Nanobody mutations at the surface of a PilZ domain

The surface this nanobody covers is largely nonpolar, made of strand residues flanked by a short helical stretch and loops. It belongs to a PilZ domain-containing protein from Geobacteraceae. All structures are models, and computation alone decides whether a mutation strengthens, weakens or maintains binding.

Target sequence: MYKEKRNFARLALHAKANIHVDDEMVEAEVENLSMKGVFVTSARKMEIEDKVSVTIYHTLTPQILCDLKAKVVRVTDRGMGLQFEKTLLD

Starting nanobody: QVQLQESGGGLVQPGGSLRLSCAASGSISIILISGWYRQAPGKQRELVAAISLFGTTDYADSVKGRFTISRDNAKNTVYLQMNSLKPEDTAVYYCTAFLAGDFRPYWGQGTQVTVSS

Predicted starting complex, target first:
Amino acid sequence: MYKEKRNFARLALHAKANIHVDDEMVEAEVENLSMKGVFVTSARKMEIEDKVSVTIYHTLTPQILCDLKAKVVRVTDRGMGLQFEKTLLD
Amino acid sequence: QVQLQESGGGLVQPGGSLRLSCAASGSISIILISGWYRQAPGKQRELVAAISLFGTTDYADSVKGRFTISRDNAKNTVYLQMNSLKPEDTAVYYCTAFLAGDFRPYWGQGTQVTVSS
């Protein structure tokens, strides 16, 4: 039993993603998340159709929020959109 | 463990409204995303609506403008407001939630929605 329902809203403010391609890792800021994918802001971008591994985690607790494979489906000057291989609700 | 309990289903006339609720109980960690699927007899289960911890929503094209998903994190409850209901919305509606600590979704038992004259 615990008191903190309000803590869930603050977790969204501290989410980051580690994105793995081959032997490289890029840390990015999570801008939004849906059942189908995530948009991250990052100076380094990959190319559309690149397959990546994504770990989304909370920076203030030692907790991985999800860890799964995705494909780059959108690249912008701010970052990139990643589509999960399976939706979070499948 | 974690249990999801749907409520609010029933019989309603075309053009009517229903509000579905999905309450999560038990050892609740962070609900990263939650939503509703539906399945009509003889058809595949399909997404209706989903909402993330970030507030991002997803809707099936067939329900956009008519259905609204929302969540109350203090109550660990997700709602589906269903307006302008059509006979095609008749289905069993299942609540689902992805909890970060478990890395898989949980599913409710389903609630029947029937839209009929």

Numbering runs sequentially along each chain, without an antibody scheme. At the start, the nanobody's CDR1 lies over target L33 to M35, L65, C66, L88 and L89. CDR2 reaches from target L33 toward the helical stretch, and CDR3 covers target I64 to C66 and L88 to D90. Every mutation is in the nanobody, and each mutant is built from the running best and compared with it.

1. F98Y+F103Y is predicted to improve binding. Both mutations add a hydroxyl to a CDR3 ring. Position 98 keeps target L88 but loses C66, while position 103 lets go of target I64 and C66. Nanobody F54 picks up target L13. These contacts do not readily explain the gain, and neither tyrosine can be credited alone. This mutant becomes the running best.

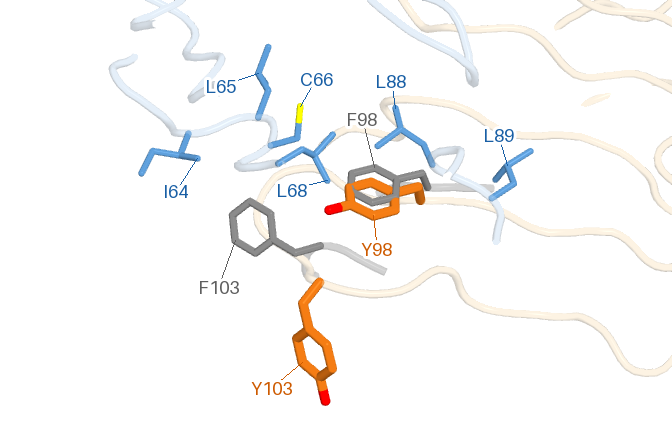
F98Y+F103Y near target I64, C66 and L88, with old side chains gray, new ones orange and target residues blue. Each close-up shows one of several predicted models, with close polar atoms joined by dashes; the text goes by what most predictions agree on, which may be fewer bonds.

2. L53S+F54Y scores far below the running best. In CDR2, the serine gives up leucine's contact with target L13 and only grazes A9. The tyrosine retains target L13, V30 and L33 and adds E31, but the nanobody shifts and its S52 loses packing against target L33. Added polarity may suit this greasy patch poorly.

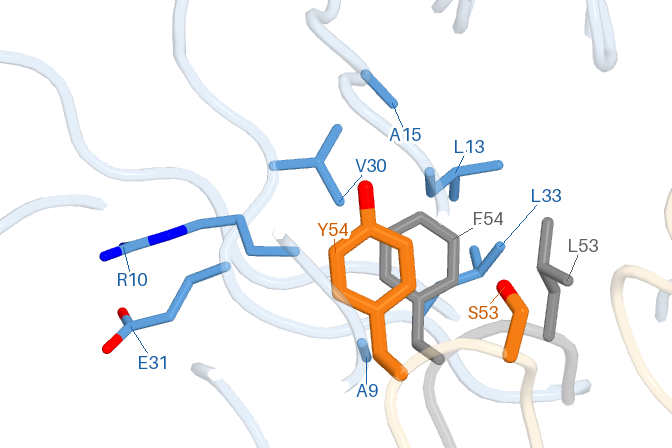
L53S+F54Y beside target L13, V30, E31 and L33.

3. With G35D+A50L, predicted binding is sharply reduced. Both original residues lightly brush target L89, and A50 also approaches target M35. The mutant cannot be placed reliably, so its contacts are unknown. A charge and a larger side chain may be hard to accommodate in this nonpolar space.

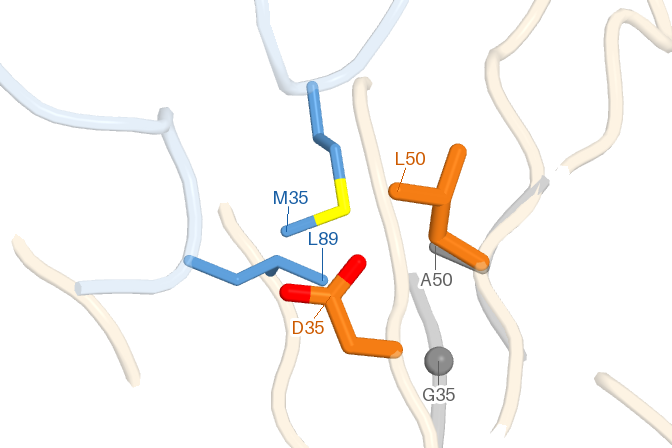
G35D+A50L overlaid on the earlier pose, with target M35 and L89.

4. L53K+D58E is predicted to impair binding severely. Before, L53 rests against target L13 and D58 skims target S34 and M35; afterward, no dependable binding geometry emerges. Lysine puts a charge at a hydrophobic contact, a plausible cost, although the longer acid at 58 may also contribute.

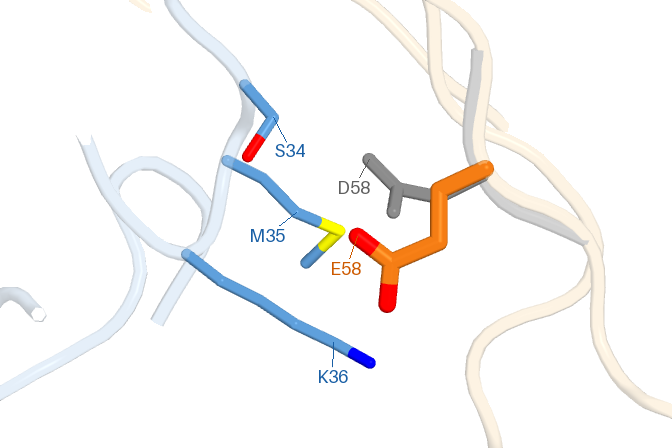
D58E overlaid on the earlier pose, near target S34, M35 and K36.

5. For G35W+S52V, the modelled interaction gets much weaker, and the nanobody's placement becomes uncertain. S52 in CDR2 normally hydrogen-bonds to the backbone of target L33, which a valine side chain cannot do. Tryptophan also adds great bulk where CDR1 glycine just reaches target L89. Either could be responsible.

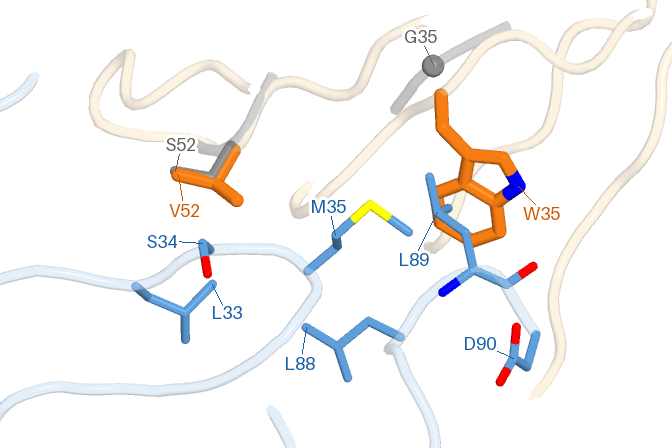
G35W+S52V overlaid on the earlier pose, with target L33, M35 and L89.

6. I30L+F54V scores below the running best. Position 30 in CDR1 remains marginal, near target L65. F54 lies against target L13, V30 and L33, whereas valine only grazes F8, A12, N32 and L33. Nanobody T56 gains a hydrogen bond to target N32, and P105 loses target D90. Valine is probably too small to replace the ring.

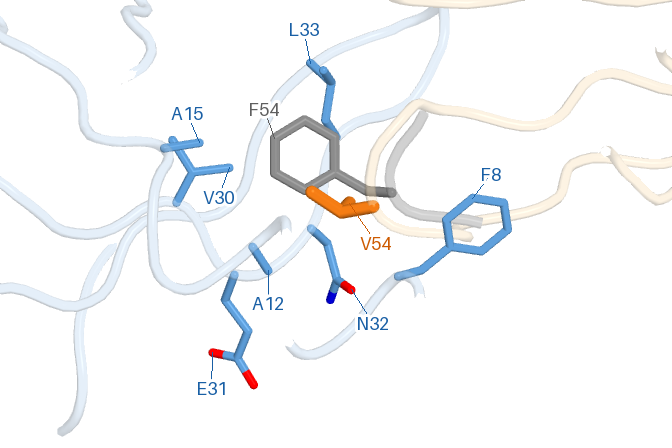
F54V among target F8, A12, V30, N32 and L33.

7. L32I+T96Y is predicted to destabilize the complex greatly. Originally, L32 in CDR1 contacts target L65 and C66, and T96 in CDR3 contacts target L89. The mutant has no trustworthy pose. Crowding by the large tyrosine is a reasonable guess, but the change in branching at 32 is not tested separately.

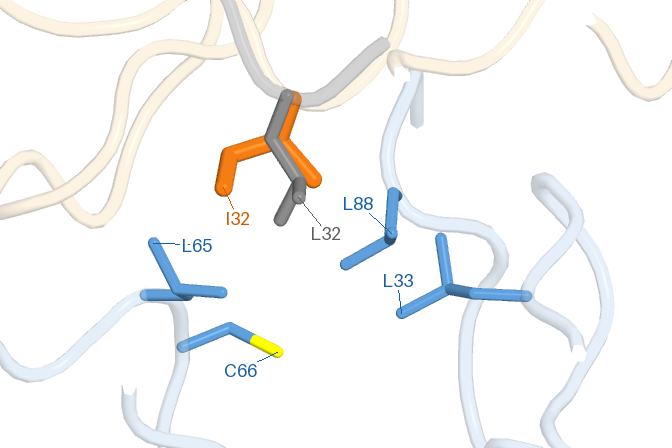
L32I overlaid on the earlier pose, near target L65 and C66.

8. With L32V+I33V, the modelled interaction gets stronger. The shortened CDR1 side chains keep target L65 at position 32 and target M35, L88 and L89 at position 33, releasing target C66 and S34. Nanobody I30, Y98 and A100 gain target L65, C66 and Q63, respectively. Nanobody S52 loses packing on target L33, and G101 loses a backbone hydrogen bond to target L65. Smaller hydrophobes may let neighboring residues settle closer. Both valines are carried forward.

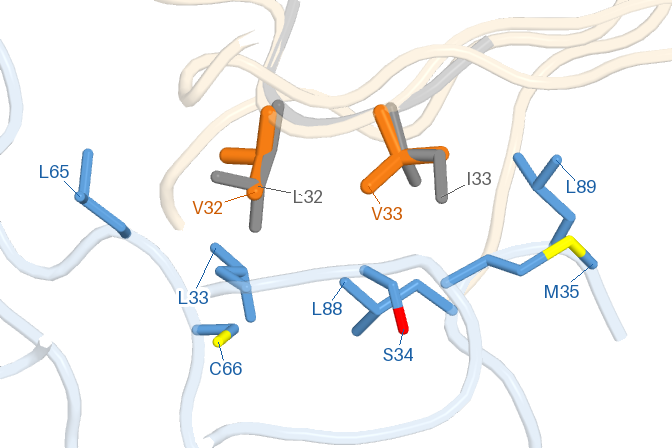
L32V+I33V facing target M35, L65, C66, L88 and L89.

9. L53S+D102S falls far below the running best in predicted binding, with no credible placement on the target. Beforehand, L53 only brushes target L65, and D102 in CDR3 has no stable partner. Such sparse contacts explain little, though this is another steep drop involving a polar residue at 53.

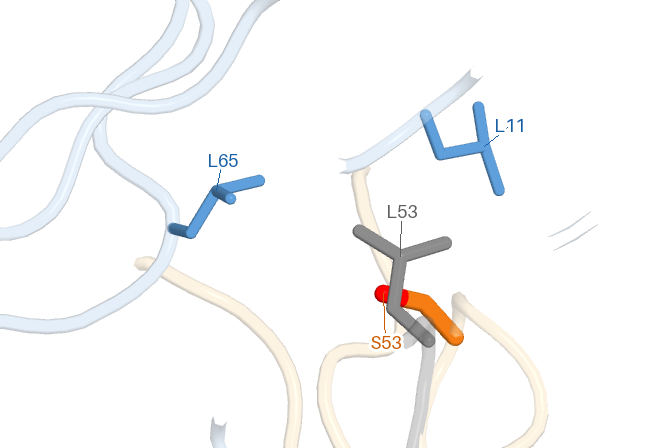
L53S overlaid on the earlier pose, with target L11 and L65.

10. F54R+G55R is predicted to weaken binding drastically. F54 covers target A12, A15, V30 and L33, while its CDR2 neighbor G55 makes no lasting contact. The new contacts cannot be modelled with confidence. Two long, charged side chains seem ill suited to this nonpolar patch, and removing glycine may also strain the turn.

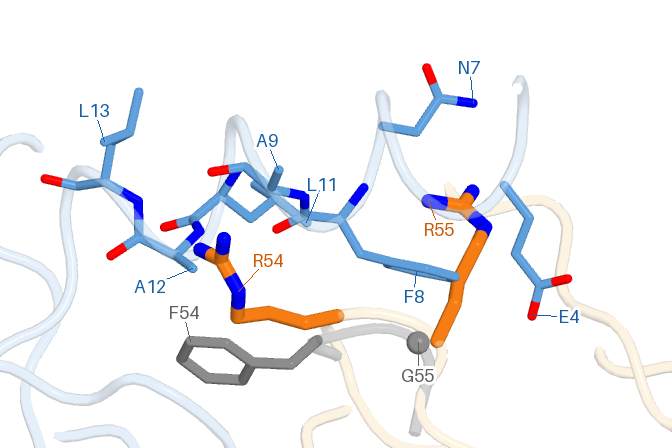
F54R+G55R overlaid on the earlier pose, near target F8, L11, A12 and L13.

11. S34A+D102S scores above the running best and replaces it. Nanobody position 34 in CDR1 just skirts target L89 before and after, and position 102 stays without a steady partner, so direct contacts do not explain the gain. Since D102S is tolerated here, L53S looks the likelier cause of the drop in mutant 9.

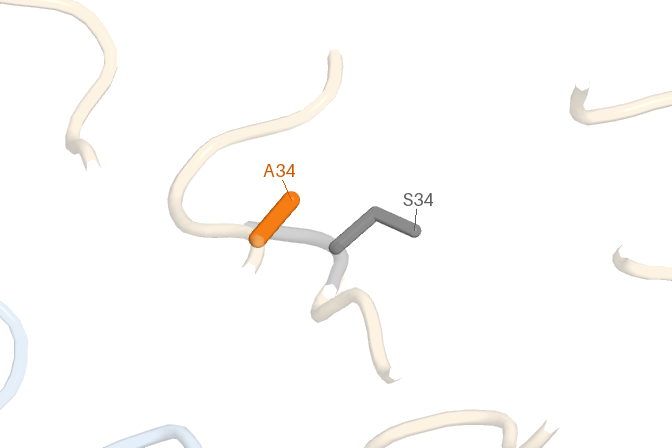
S34A, with no target residue close enough to be drawn.

12. For S29Q+V33L, predicted binding is reduced. Position 29 in CDR1 loses its faint contact with target Q63. Leucine at 33 meets the same target M35, L88 and L89 as valine, but nanobody A50 loses target M35, and T56 trades its packing and hydrogen bond with target N32 for contact with target S34. The larger side chain may nudge CDR2 out of place.

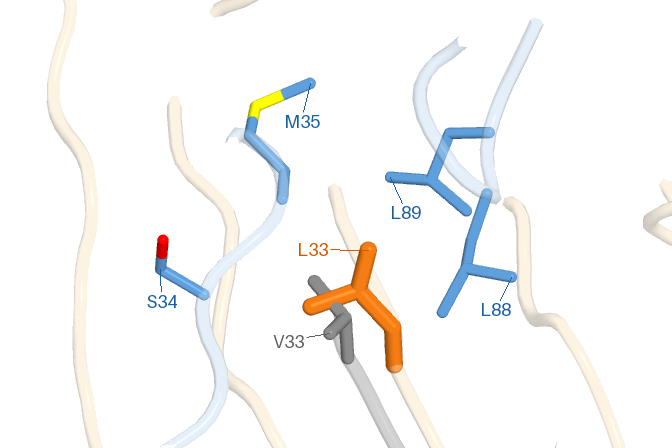
V33L beside target S34, M35, L88 and L89.

13. F54S+D58N makes the modelled interaction far weaker and leaves the pose unresolved. In the running best, F54 spans target A12, A15, V30, E31 and L33, and D58 touches target M35. Serine cannot cover that much surface, in keeping with the earlier replacements of F54, though removing the charge at 58 could matter too.

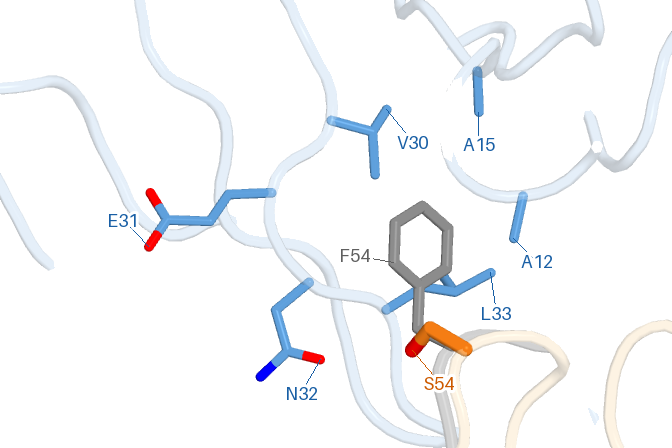
F54S overlaid on the earlier pose, with target A12, A15, V30, E31 and L33.

14. S29Y+S52V scores well below the running best, by a large margin. Tyrosine loses serine's light contact with target Q63. Valine sits against target L33 and S34 but lacks the hydrogen bond to the L33 backbone. Nanobody A50 also loses target M35, F54 loses target E31, and T56 loses its bond to target N32. The serine hydroxyl at 52 probably helps position CDR2.

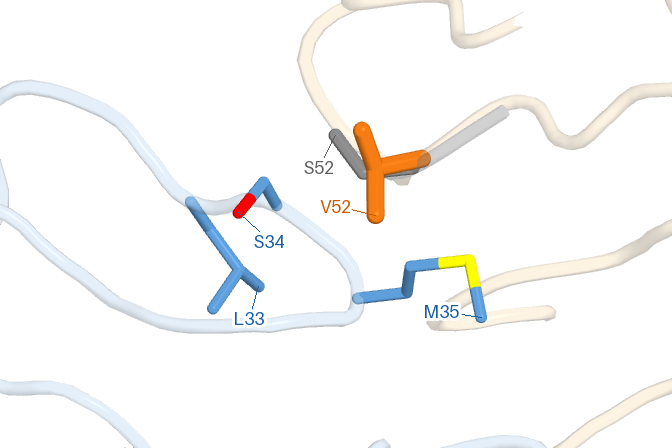
S52V next to target L33, S34 and M35.

15. L53I+T56S leaves predicted binding essentially unchanged. Position 53 switches from target F8 to L13, and position 56 exchanges its packing and hydrogen bond with target N32 for contact with target S34. Isoleucine preserves hydrophobic character, which may be what 53 needs, and the N32 bond appears dispensable here. The running best stays.

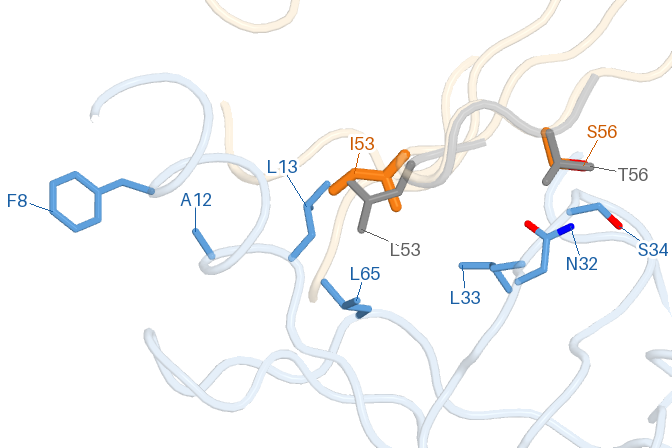
L53I+T56S with target F8, L13, N32 and S34.

16. S29T+G101L scores about level with the running best and is not carried forward. Threonine still grazes target Q63. In CDR3, leucine keeps glycine's backbone hydrogen bond to target I64 and adds packing against Q63 and I64. Nanobody I30 gains target H58, while P105 loses target D90. Extra contact at this edge brings no evident benefit.

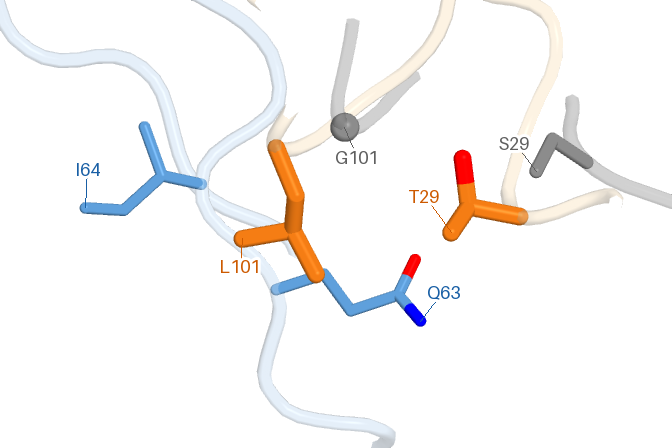
S29T+G101L near target Q63 and I64.

17. V33S+D58E is predicted to impair binding heavily, and no reliable pose remains. V33 normally nestles among target M35, L88 and L89, with D58 also against target M35. A small polar serine likely matches that hydrophobic cluster poorly, but D58E also appears in mutant 4 and cannot be cleared.

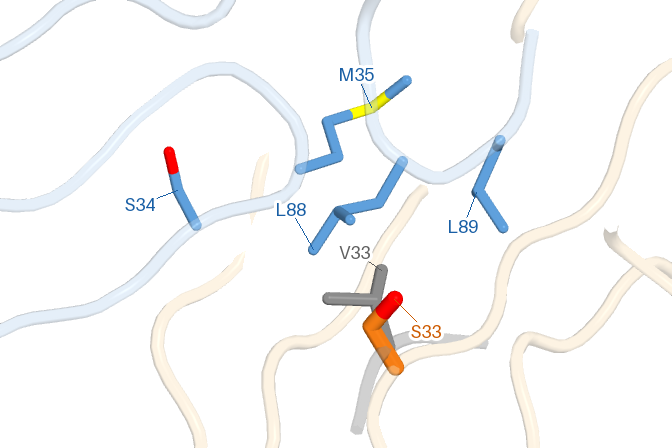
V33S overlaid on the earlier pose, with target M35, L88 and L89.

The best design overall is mutant 11, carrying L32V+I33V+S34A+F98Y+D102S+F103Y. Its predicted binding is far better than that of the starting nanobody, and its modelled interface is moderately confident.

Final nanobody: QVQLQESGGGLVQPGGSLRLSCAASGSISIIVVAGWYRQAPGKQRELVAAISLFGTTDYADSVKGRFTISRDNAKNTVYLQMNSLKPEDTAVYYCTAYLAGSYRPYWGQGTQVTVSS

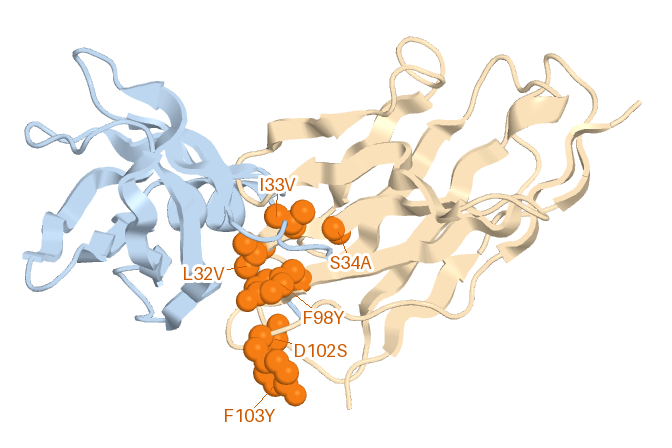
The final complex, target pale blue and nanobody pale orange, with side chains that differ from the start as orange spheres.

Because the mutations come in pairs, preferences at single positions are inferences. The predictions favor compact hydrophobes in CDR1, with valine at 32 against target L65 and valine at 33 against target M35, L88 and L89. In CDR2, they favor serine at 52 bonding to the backbone of target L33, leucine or isoleucine at 53, and phenylalanine at 54 over target A12, A15, V30 and L33. In CDR3, Y98 covers target C66 and L88, T96 and P105 meet target L89, and the backbone at 101 bonds to target I64.

The predictions disfavor polar or charged replacements at nanobody positions 33, 53 and 54, a smaller residue at 54, and loss of the hydroxyl at 52. They also argue against added bulk at 35, 50 and 96, or charge at 35, all close to target L89. What they favor overall is a snug nonpolar fit, held in register by hydrogen bonds to the target's backbone.